# Fitting a minibinder to a dienelactone hydrolase domain-containing protein

Our target is a dienelactone hydrolase domain-containing protein from Burkholderiales, possibly just one domain of it. The site is a largely hydrophobic, mostly helical surface. The binder is a three-helix miniprotein of 65 residues.

Target sequence: MPVTSTQRILVAQQFVRFGFGEHIEAGAPFYSADFLTQELTTTEVQAVLSVVERFNAFSGGAVAGAIERFRGRVRSWRFGRAGAPVLVVTLPYWTHQVEEEPLGAPTGTLITDQDHLALVEELRQLFVKDLDVLKFEPYPGVAHSWAAWWR

Starting binder: MSPAMRILFNQLKVQLTAGLSEENREKLVSLIDRFMDELDNEDSTLESMQQALQEVIDAHRRFRQ

Folding the sequences together gives this model.
Amino acid sequence: MPVTSTQRILVAQQFVRFGFGEHIEAGAPFYSADFLTQELTTTEVQAVLSVVERFNAFSGGAVAGAIERFRGRVRSWRFGRAGAPVLVVTLPYWTHQVEEEPLGAPTGTLITDQDHLALVEELRQLFVKDLDVLKFEPYPGVAHSWAAWWR
Amino acid sequence: MSPAMRILFNQLKVQLTAGLSEENREKLVSLIDRFMDELDNEDSTLESMQQALQEVIDAHRRFRQ
Repeated sequence: MPVTSTQRILVAQQFVRFGFGEHIEAGAPFYSADFLTQELTTTEVQAVLSVVERFNAFSGGAVAGAIERFRGRVRSWRFGRAGAPVLVVTLPYWTHQVEEEPLGAPTGTLITDQDHLALVEELRQLFVKDLDVLKFEPYPGVAHSWAAWWR
Repeated sequence: MSPAMRILFNQLKVQLTAGLSEENREKLVSLIDRFMDELDNEDSTLESMQQALQEVIDAHRRFRQ
């Protein structure tokens, strides 16, 4: 009997589940901090999230749907894992940041400091209150970025 | 394999091979690539796809010990 597309997706999801550390015992170290190297558009990360299976409270489909309202309001996304799913969002430049970098002209949409703070809070409310994210905090590996960490 | 799935698999390939010796990284990458090819193979069976995946899992566990 021919293999269906559904069966192929289910086997692919087994690899995704393995790659996200289903086999890692509690307290196991992360394999690499470099897993978050690929910068993705909103469309691209939504596509990736849509094939990712659940991990505890994380739902790839729910996250993919929820972030649609940020299309065009953020610069990029990164998705990967360090024990559990991690979603990184990179924000537009804001006025105060530009004024503190006199030799570098910005190359993108500039927003006000007030709009920056409001955007961060909107993202925090979505991730922490609606999507059960454990922590939403600055991501030190990428400038102007925040990471949503699931349990 | 869809473009989204390929993006995710390439990210996982980097994650799963990080920290391995060059020799073991190349071996595991090869096994992951063969699994990805098997997912796209018109003649694959559920068993052949699952076996290719199991080879990836077994190699990863062995190389991480």

At the outset, the binder's first helix lies against target residues including F15, V16, V48 and V51. Its second helix and the following loop reach target R8, and its third runs past target V11, Q14 and F18.

Every structure and outcome we discuss is computed, not measured in a laboratory. All replacements are in the binder, and each variant is compared with the best design so far, which we call the template.

## 1. N41W and S44Q

We begin with two loop replacements, N41W and S44Q, and the variant is far inferior by the score. In the template, both positions hydrogen-bond to target R8, N41 through its backbone. The variant cannot be placed reliably on the target. Larger side chains may disturb this loop, but we cannot say which replacement matters.

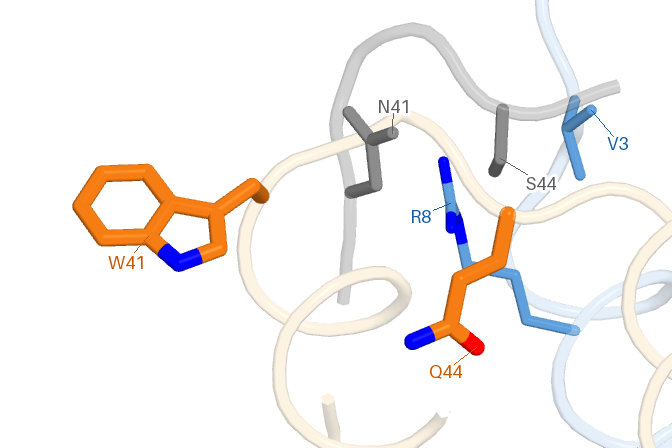
N41W and S44Q near target V3 and R8, with the variant laid onto the earlier pose, old side chains gray, new ones orange and target residues blue. Each close-up shows one of several predicted models, with close polar atoms joined by dashes; the description keeps to bonds found in a majority of the models.

## 2. L12F and H60Y

With L12F in helix 1 and H60Y in helix 3, the modelled interaction gets stronger. F12 keeps leucine's contacts with target F15, V16 and G19, and extends to F20. Y60 stays against target F18 and adds packing and a hydrogen bond with H23. The larger rings plausibly cover more of this aromatic surface, though their contributions are not separated. This becomes the template.

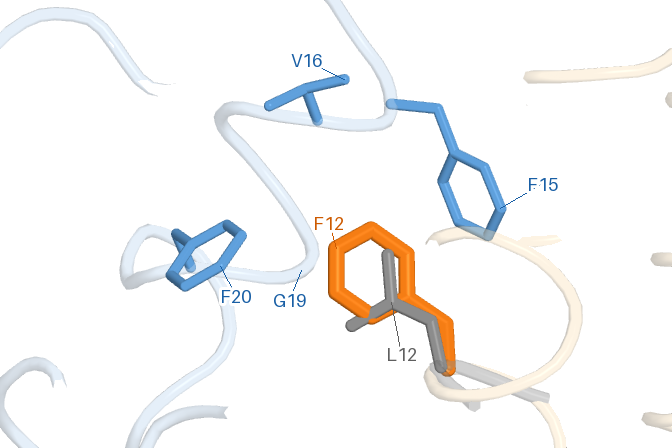
L12F among target F15, V16, G19 and F20.

## 3. Q15S

Q15S, in helix 1, makes the design more likely to bind, by the model. Glutamine touches target F30 and F35, and serine only F35. However, binder L8 and F12 now reach target F35 too, although L8 loses target F20. A smaller side chain may let its neighbours settle against that ring. We carry S15 forward.

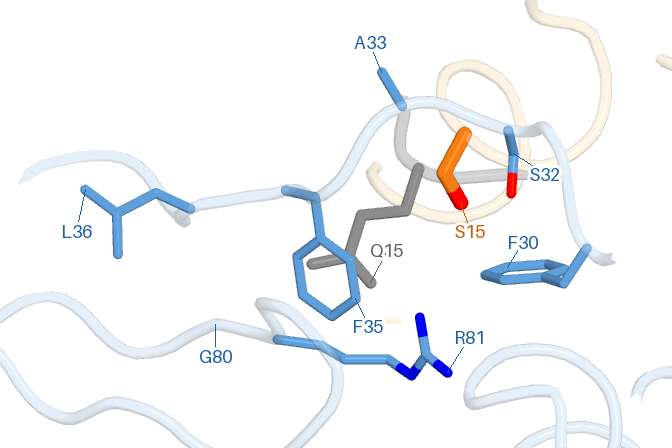
Q15S near target F30 and F35.

## 4. L8E and Y60I

Combining L8E in helix 1 with Y60I in helix 3 leaves the design far less likely to bind, by the model. In the template, L8 sits among target V16, F35 and V48, and Y60 rests on F18. The variant has no dependable bound structure. Burying a carboxylate among hydrophobic groups is costly, so L8E is a reasonable suspect, though it is not tested alone.

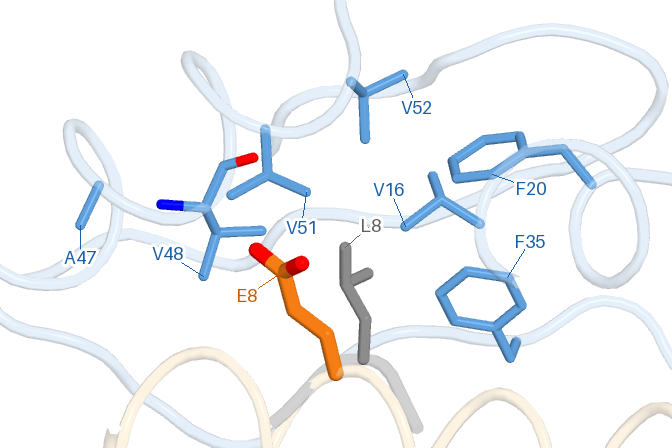
L8E near target V16, F35 and V48, with the variant laid onto the earlier pose.

## 5. L8M and L39I

The pair L8M and L39I is inferior by the score. In helix 2, I39 preserves the backbone hydrogen bond to target R8 and the contacts with V11 and A12. M8, however, keeps target V48 while losing V16 and F35. Perhaps branched leucine fills this space better than a slender methionine.

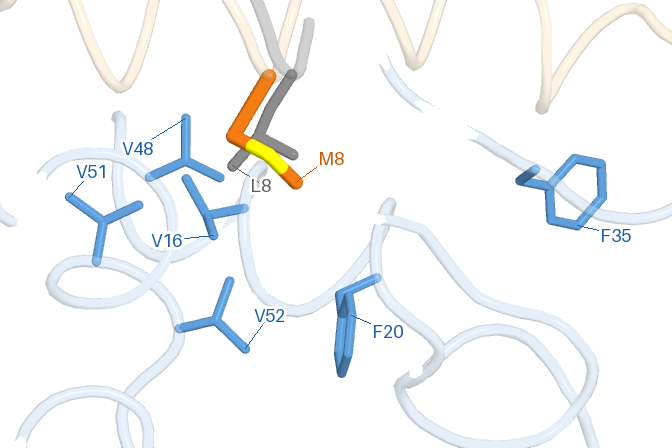
L8M among target V16, F35 and V48.

## 6. L16Q

When we make L16Q in helix 1, the modelled interaction gets much weaker. Leucine lies against target F15, F18 and F30, whereas glutamine merely grazes G19. With only one replacement, we can reasonably infer that giving up contact with this aromatic cluster is costly.

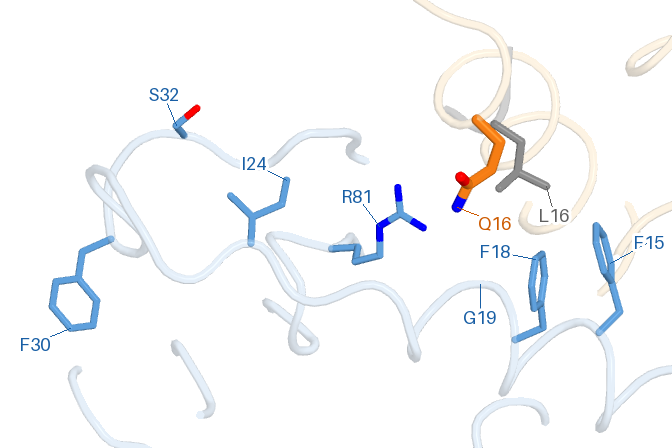
L16Q beside target F15, F18, G19 and F30.

## 7. I32W

I32W, in helix 2, is far inferior by the score. Isoleucine touches target F15, and with tryptophan there is no trustworthy complex to inspect. The bulky indole may crowd the interface or the binder's own core.

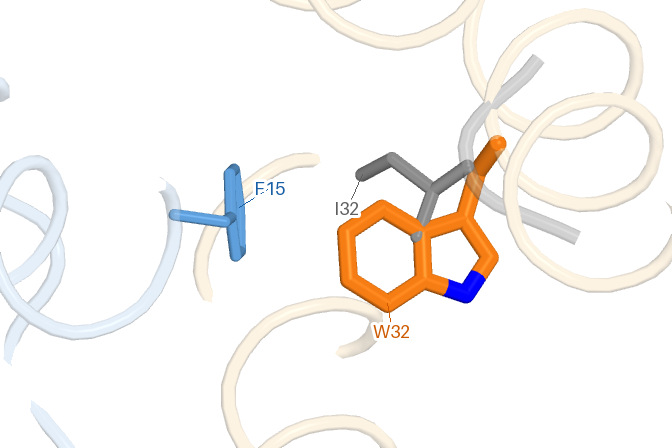
I32W beside target F15.

## 8. L16M and L39F

L16M together with L39F is less likely to bind, by the model. M16 retains target F15 and F18 but trades F30 for H23. F39 keeps the backbone bond to target R8 and exchanges packing against V11 for R8. Contacts along helix 1 also shift. Both side chains remain hydrophobic, so shape may be the issue, at either position.

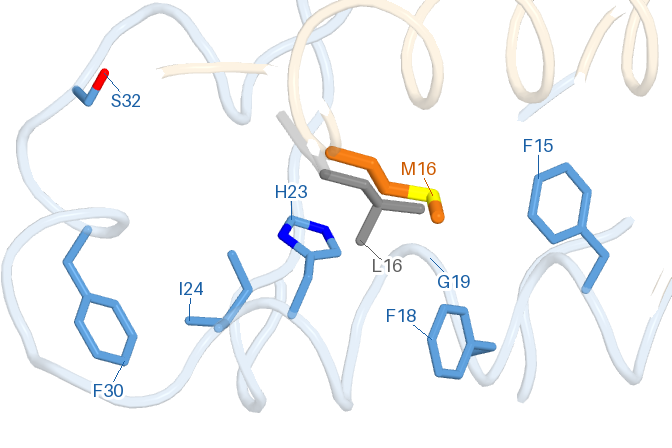
L16M near target F15, F18, H23 and F30.

## 9. L16F and E38F

For L16F with E38F in helix 2, the modelled interaction gets weaker. F16 holds target F15 and F18 and gains G19 and A33, but loses F30. E38 only skims target R8, while F38 hydrogen-bonds to it through the backbone. Meanwhile, binder S44 loses its own bond to R8, and L39 loses target V11. The new contacts apparently fail to repay these losses.

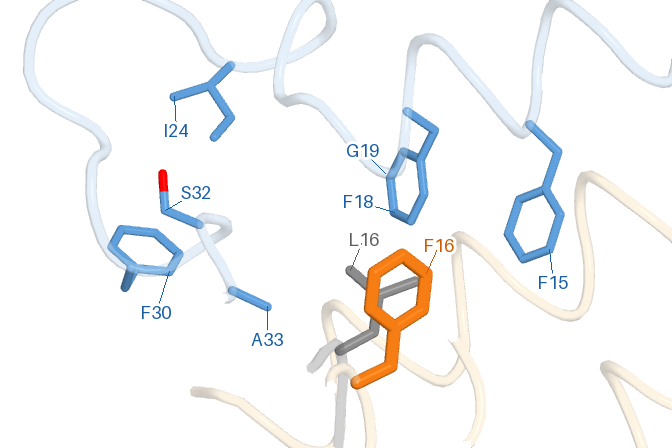
L16F near target F15, F18, G19, F30 and A33.

## 10. A4M and S15L

A4M and S15L, both in helix 1, make the variant far less likely to bind, by the model. M4 keeps target A47 but swaps V48 for E44. L15 touches target F35, as serine does. Elsewhere, binder M5, I7 and L8 lose target A12, V48 and F35, respectively. Extra bulk at either position may prop the helix away from the surface.

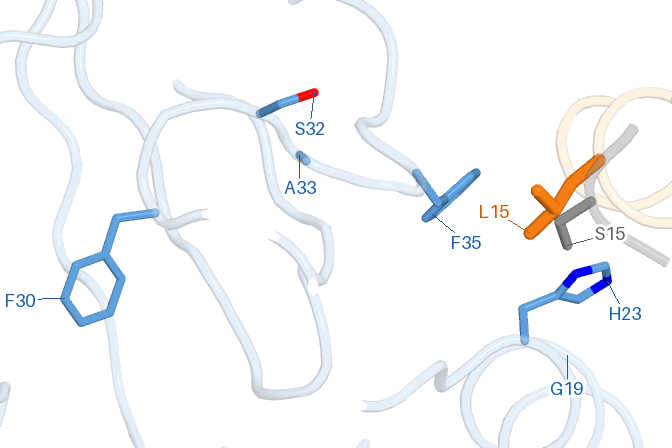
S15L near target F30 and F35.

## 11. L16R and E42M

With L16R and the loop replacement E42M, the modelled interaction gets much weaker. R16 hydrogen-bonds to the backbone of target G19 and F20 but abandons F15, F18 and F30. Position 42 hardly meets target R8 either way. In this pose, the polar bonds seem a poor exchange for aromatic contact, though E42M may contribute too.

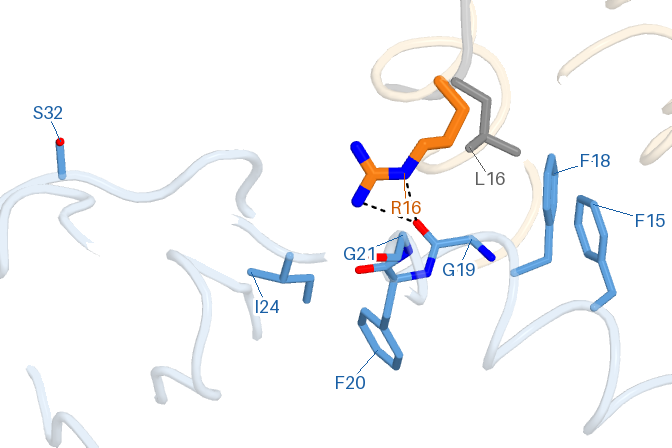
L16R near target F15, F18, G19 and F20.

## 12. F12L and M49I

Next come F12L and, in helix 3, M49I, a combination far inferior by the score. Leucine at 12 loses target F20 and keeps phenylalanine's other partners. I49 touches target V3, R8 and V11, just as methionine does. The shorter reach at 12 is a plausible cause, but other contacts shift and M49I cannot be excluded.

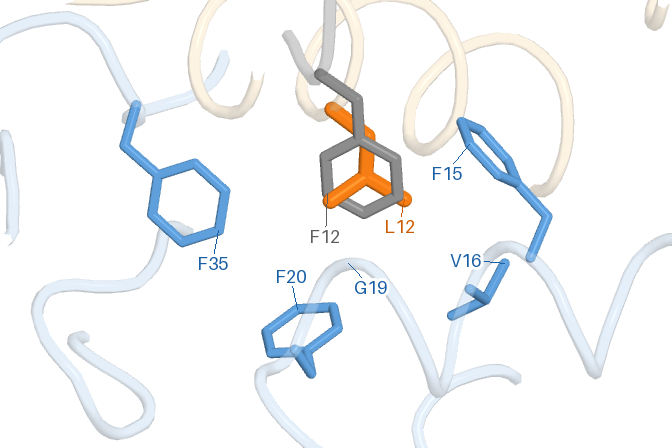
F12L among target F15, V16, G19, F20 and F35.

## 13. Q11Y and F12L

Pairing Q11Y with F12L in helix 1 leaves the design far less likely to bind, by the model. Q11 touches target F35 and T37. Tyrosine adds target F20, L36 and G80, and hydrogen-bonds to the backbone of F35 and R81. Yet binder positions 8 and 12 both lose target F35. The tyrosine may be displacing better packing, a reminder that more contacts need not mean a better fit.

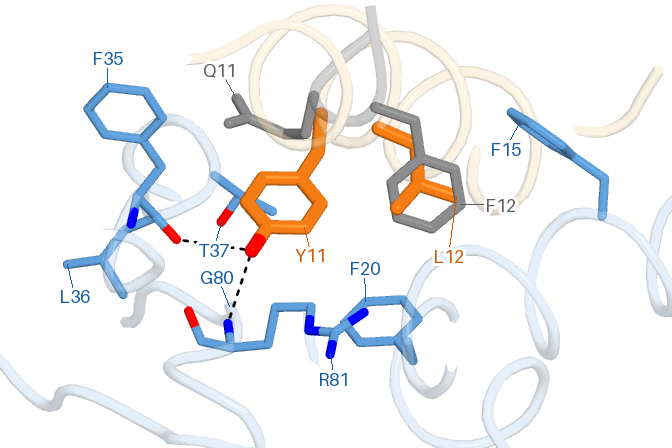
Q11Y and F12L near target F20, F35, T37 and R81.

## 14. L16W

L16W on its own is inferior by the score. Tryptophan keeps target F15 and F18 but touches G19 in place of F30. As in the methionine and phenylalanine variants, hydrophobicity alone seems insufficient to match leucine's fit.

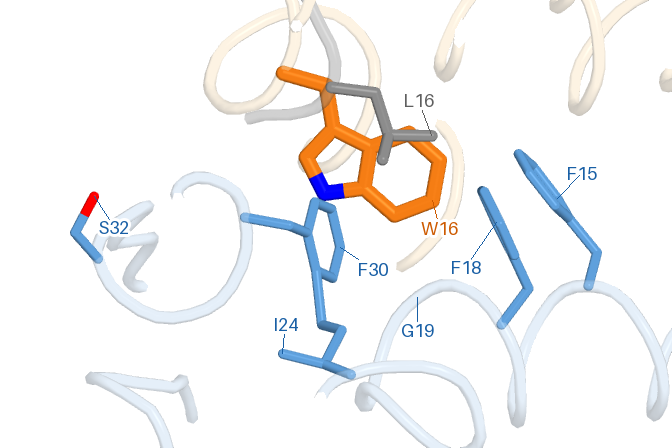
L16W near target F15, F18, G19 and F30.

## 15. M5E and Q11G

With M5E and Q11G in helix 1, the modelled interaction gets stronger. E5 gives up methionine's contacts with target A12 and Q13, keeps V51, and forms a salt bridge with R8. Binder D40 now pairs with R8 as well. G11 loses target T37 and only brushes F35, while binder L8 trades target V48 for F79. Charge pairing and reduced bulk could each help, and both replacements enter the template.

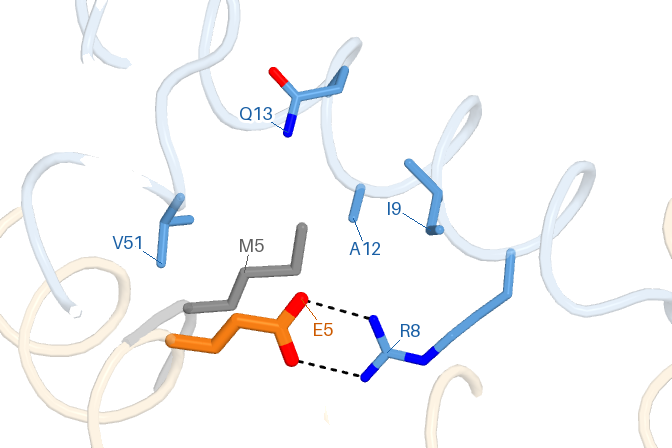
M5E near target R8, A12, Q13 and V51.

## 16. M1Q and Y60T

M1Q, at the amino terminus, together with Y60T is about level with the template by the score. Either residue at position 1 scarcely reaches target R8. T60 keeps target F18 and loses H23, suggesting that the H23 contact is dispensable here. We keep the template.

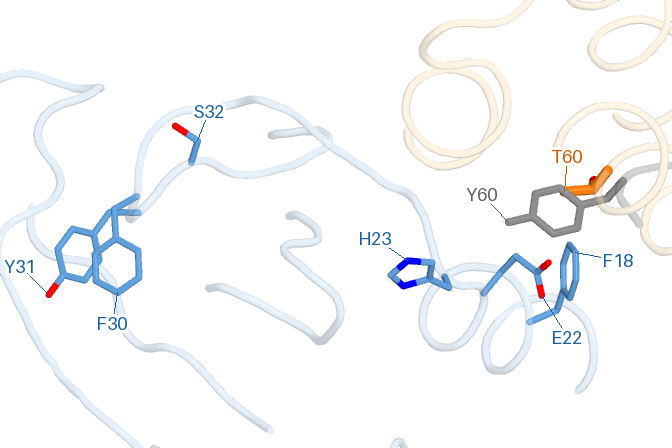
Y60T near target F18 and H23.

## 17. Q50V

Q50V, in helix 3, is about as likely to bind as the template, by the model. Glutamine and valine both make only glancing contact with target V11, so the added hydrophobicity probably has little to act on. Q50 stays.

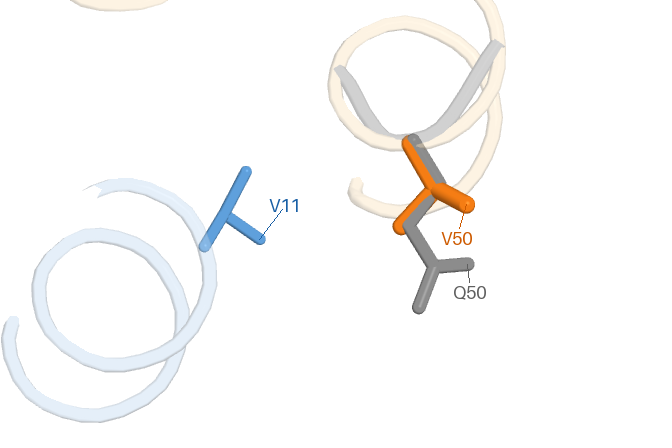
Q50V near target V11.

## 18. M1Q and F12Y

When M1Q accompanies F12Y, the modelled interaction gets weaker. Q1 has no consistent target contact. Y12 keeps all of phenylalanine's partners and adds a hydrogen bond to the backbone of target V16. However, binder E5 loses its salt bridge to target R8, and L8 loses target V51. Since M1Q also appears in a neutral variant, the likelier cause is the hydroxyl shifting helix 1.

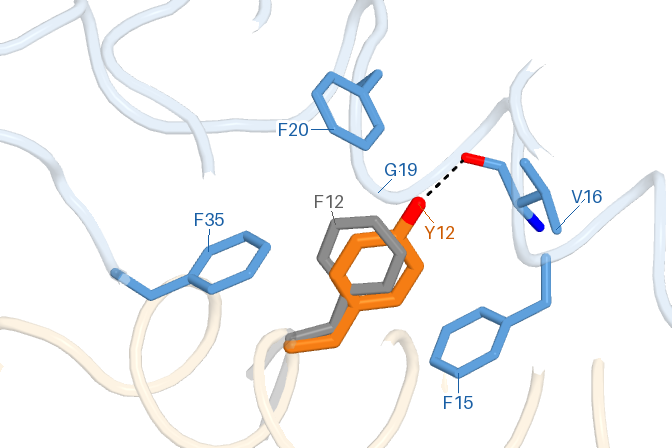
F12Y among target F15, V16, G19, F20 and F35.

## 19. L16R and Y60S

L16R with Y60S comes out roughly even by the score. R16 loses target F15 but stays against F18, hydrogen-bonds to its backbone and touches G19, despite lying near the like-charged target R81. S60 keeps target F18 and loses H23. Retaining F18 may explain why arginine fares better than in variant 11, though the template and accompanying replacement also differ. Neither replacement is kept.

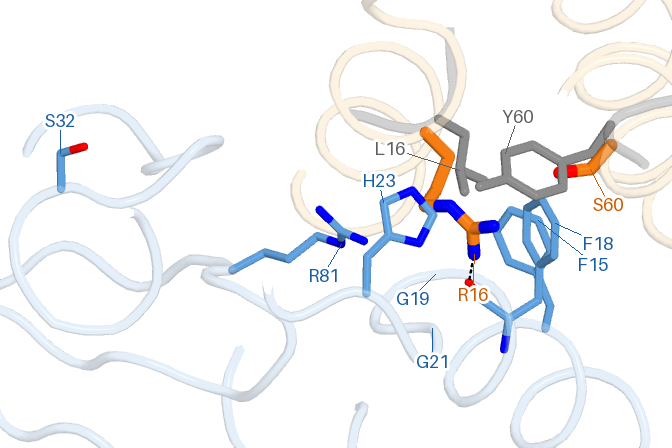
L16R and Y60S near target F15, F18, G19, H23 and R81.

## What this target wants

The best design is variant 15, which carries M5E, Q11G, L12F, Q15S and H60Y. It is far superior to the start by the score, and its interface is predicted with confidence.

Final binder: MSPAERILFNGFKVSLTAGLSEENREKLVSLIDRFMDELDNEDSTLESMQQALQEVIDAYRRFRQ

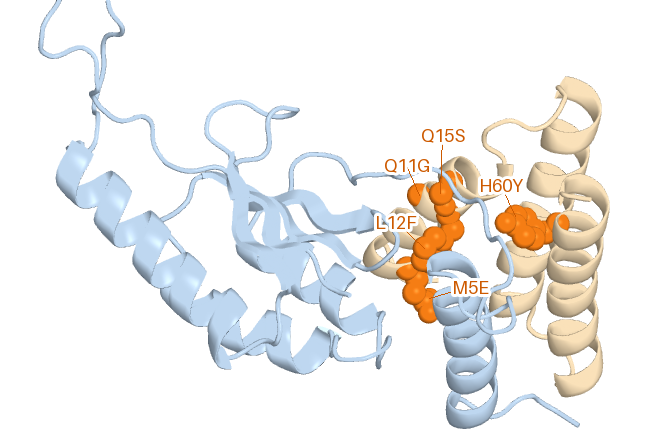
The final complex, with the target pale blue, the binder pale orange and side chains that differ from the start as orange spheres.

The predictions favor a closely fitted hydrophobic core. That means phenylalanine at binder position 12, spanning target F15, V16, F20 and F35; leucine at 8, against target V51 and F79; and leucine at 16, against target F15 and F18. Binder F9, F35, M49, L53 and I57 complete the packing, although only M49 is varied, and never alone.

Around that core, the predictions favor small side chains at binder positions 4, 11 and 15, with the clearest evidence for serine at 15. Acidic E5 and D40 complement target R8. Positions 1, 50 and 60 appear more tolerant, though position 60 touches target F18 in each neutral variant.

They argue against bulky rings at binder positions 16 and 32, and against a residue at 16 that leaves the aromatic cluster. On paired evidence, they also disfavor a charge at 8 and larger loop residues at 41 and 44. Above all, a new hydrogen bond is expected to offer little if it costs the packing and charge pairing already in place.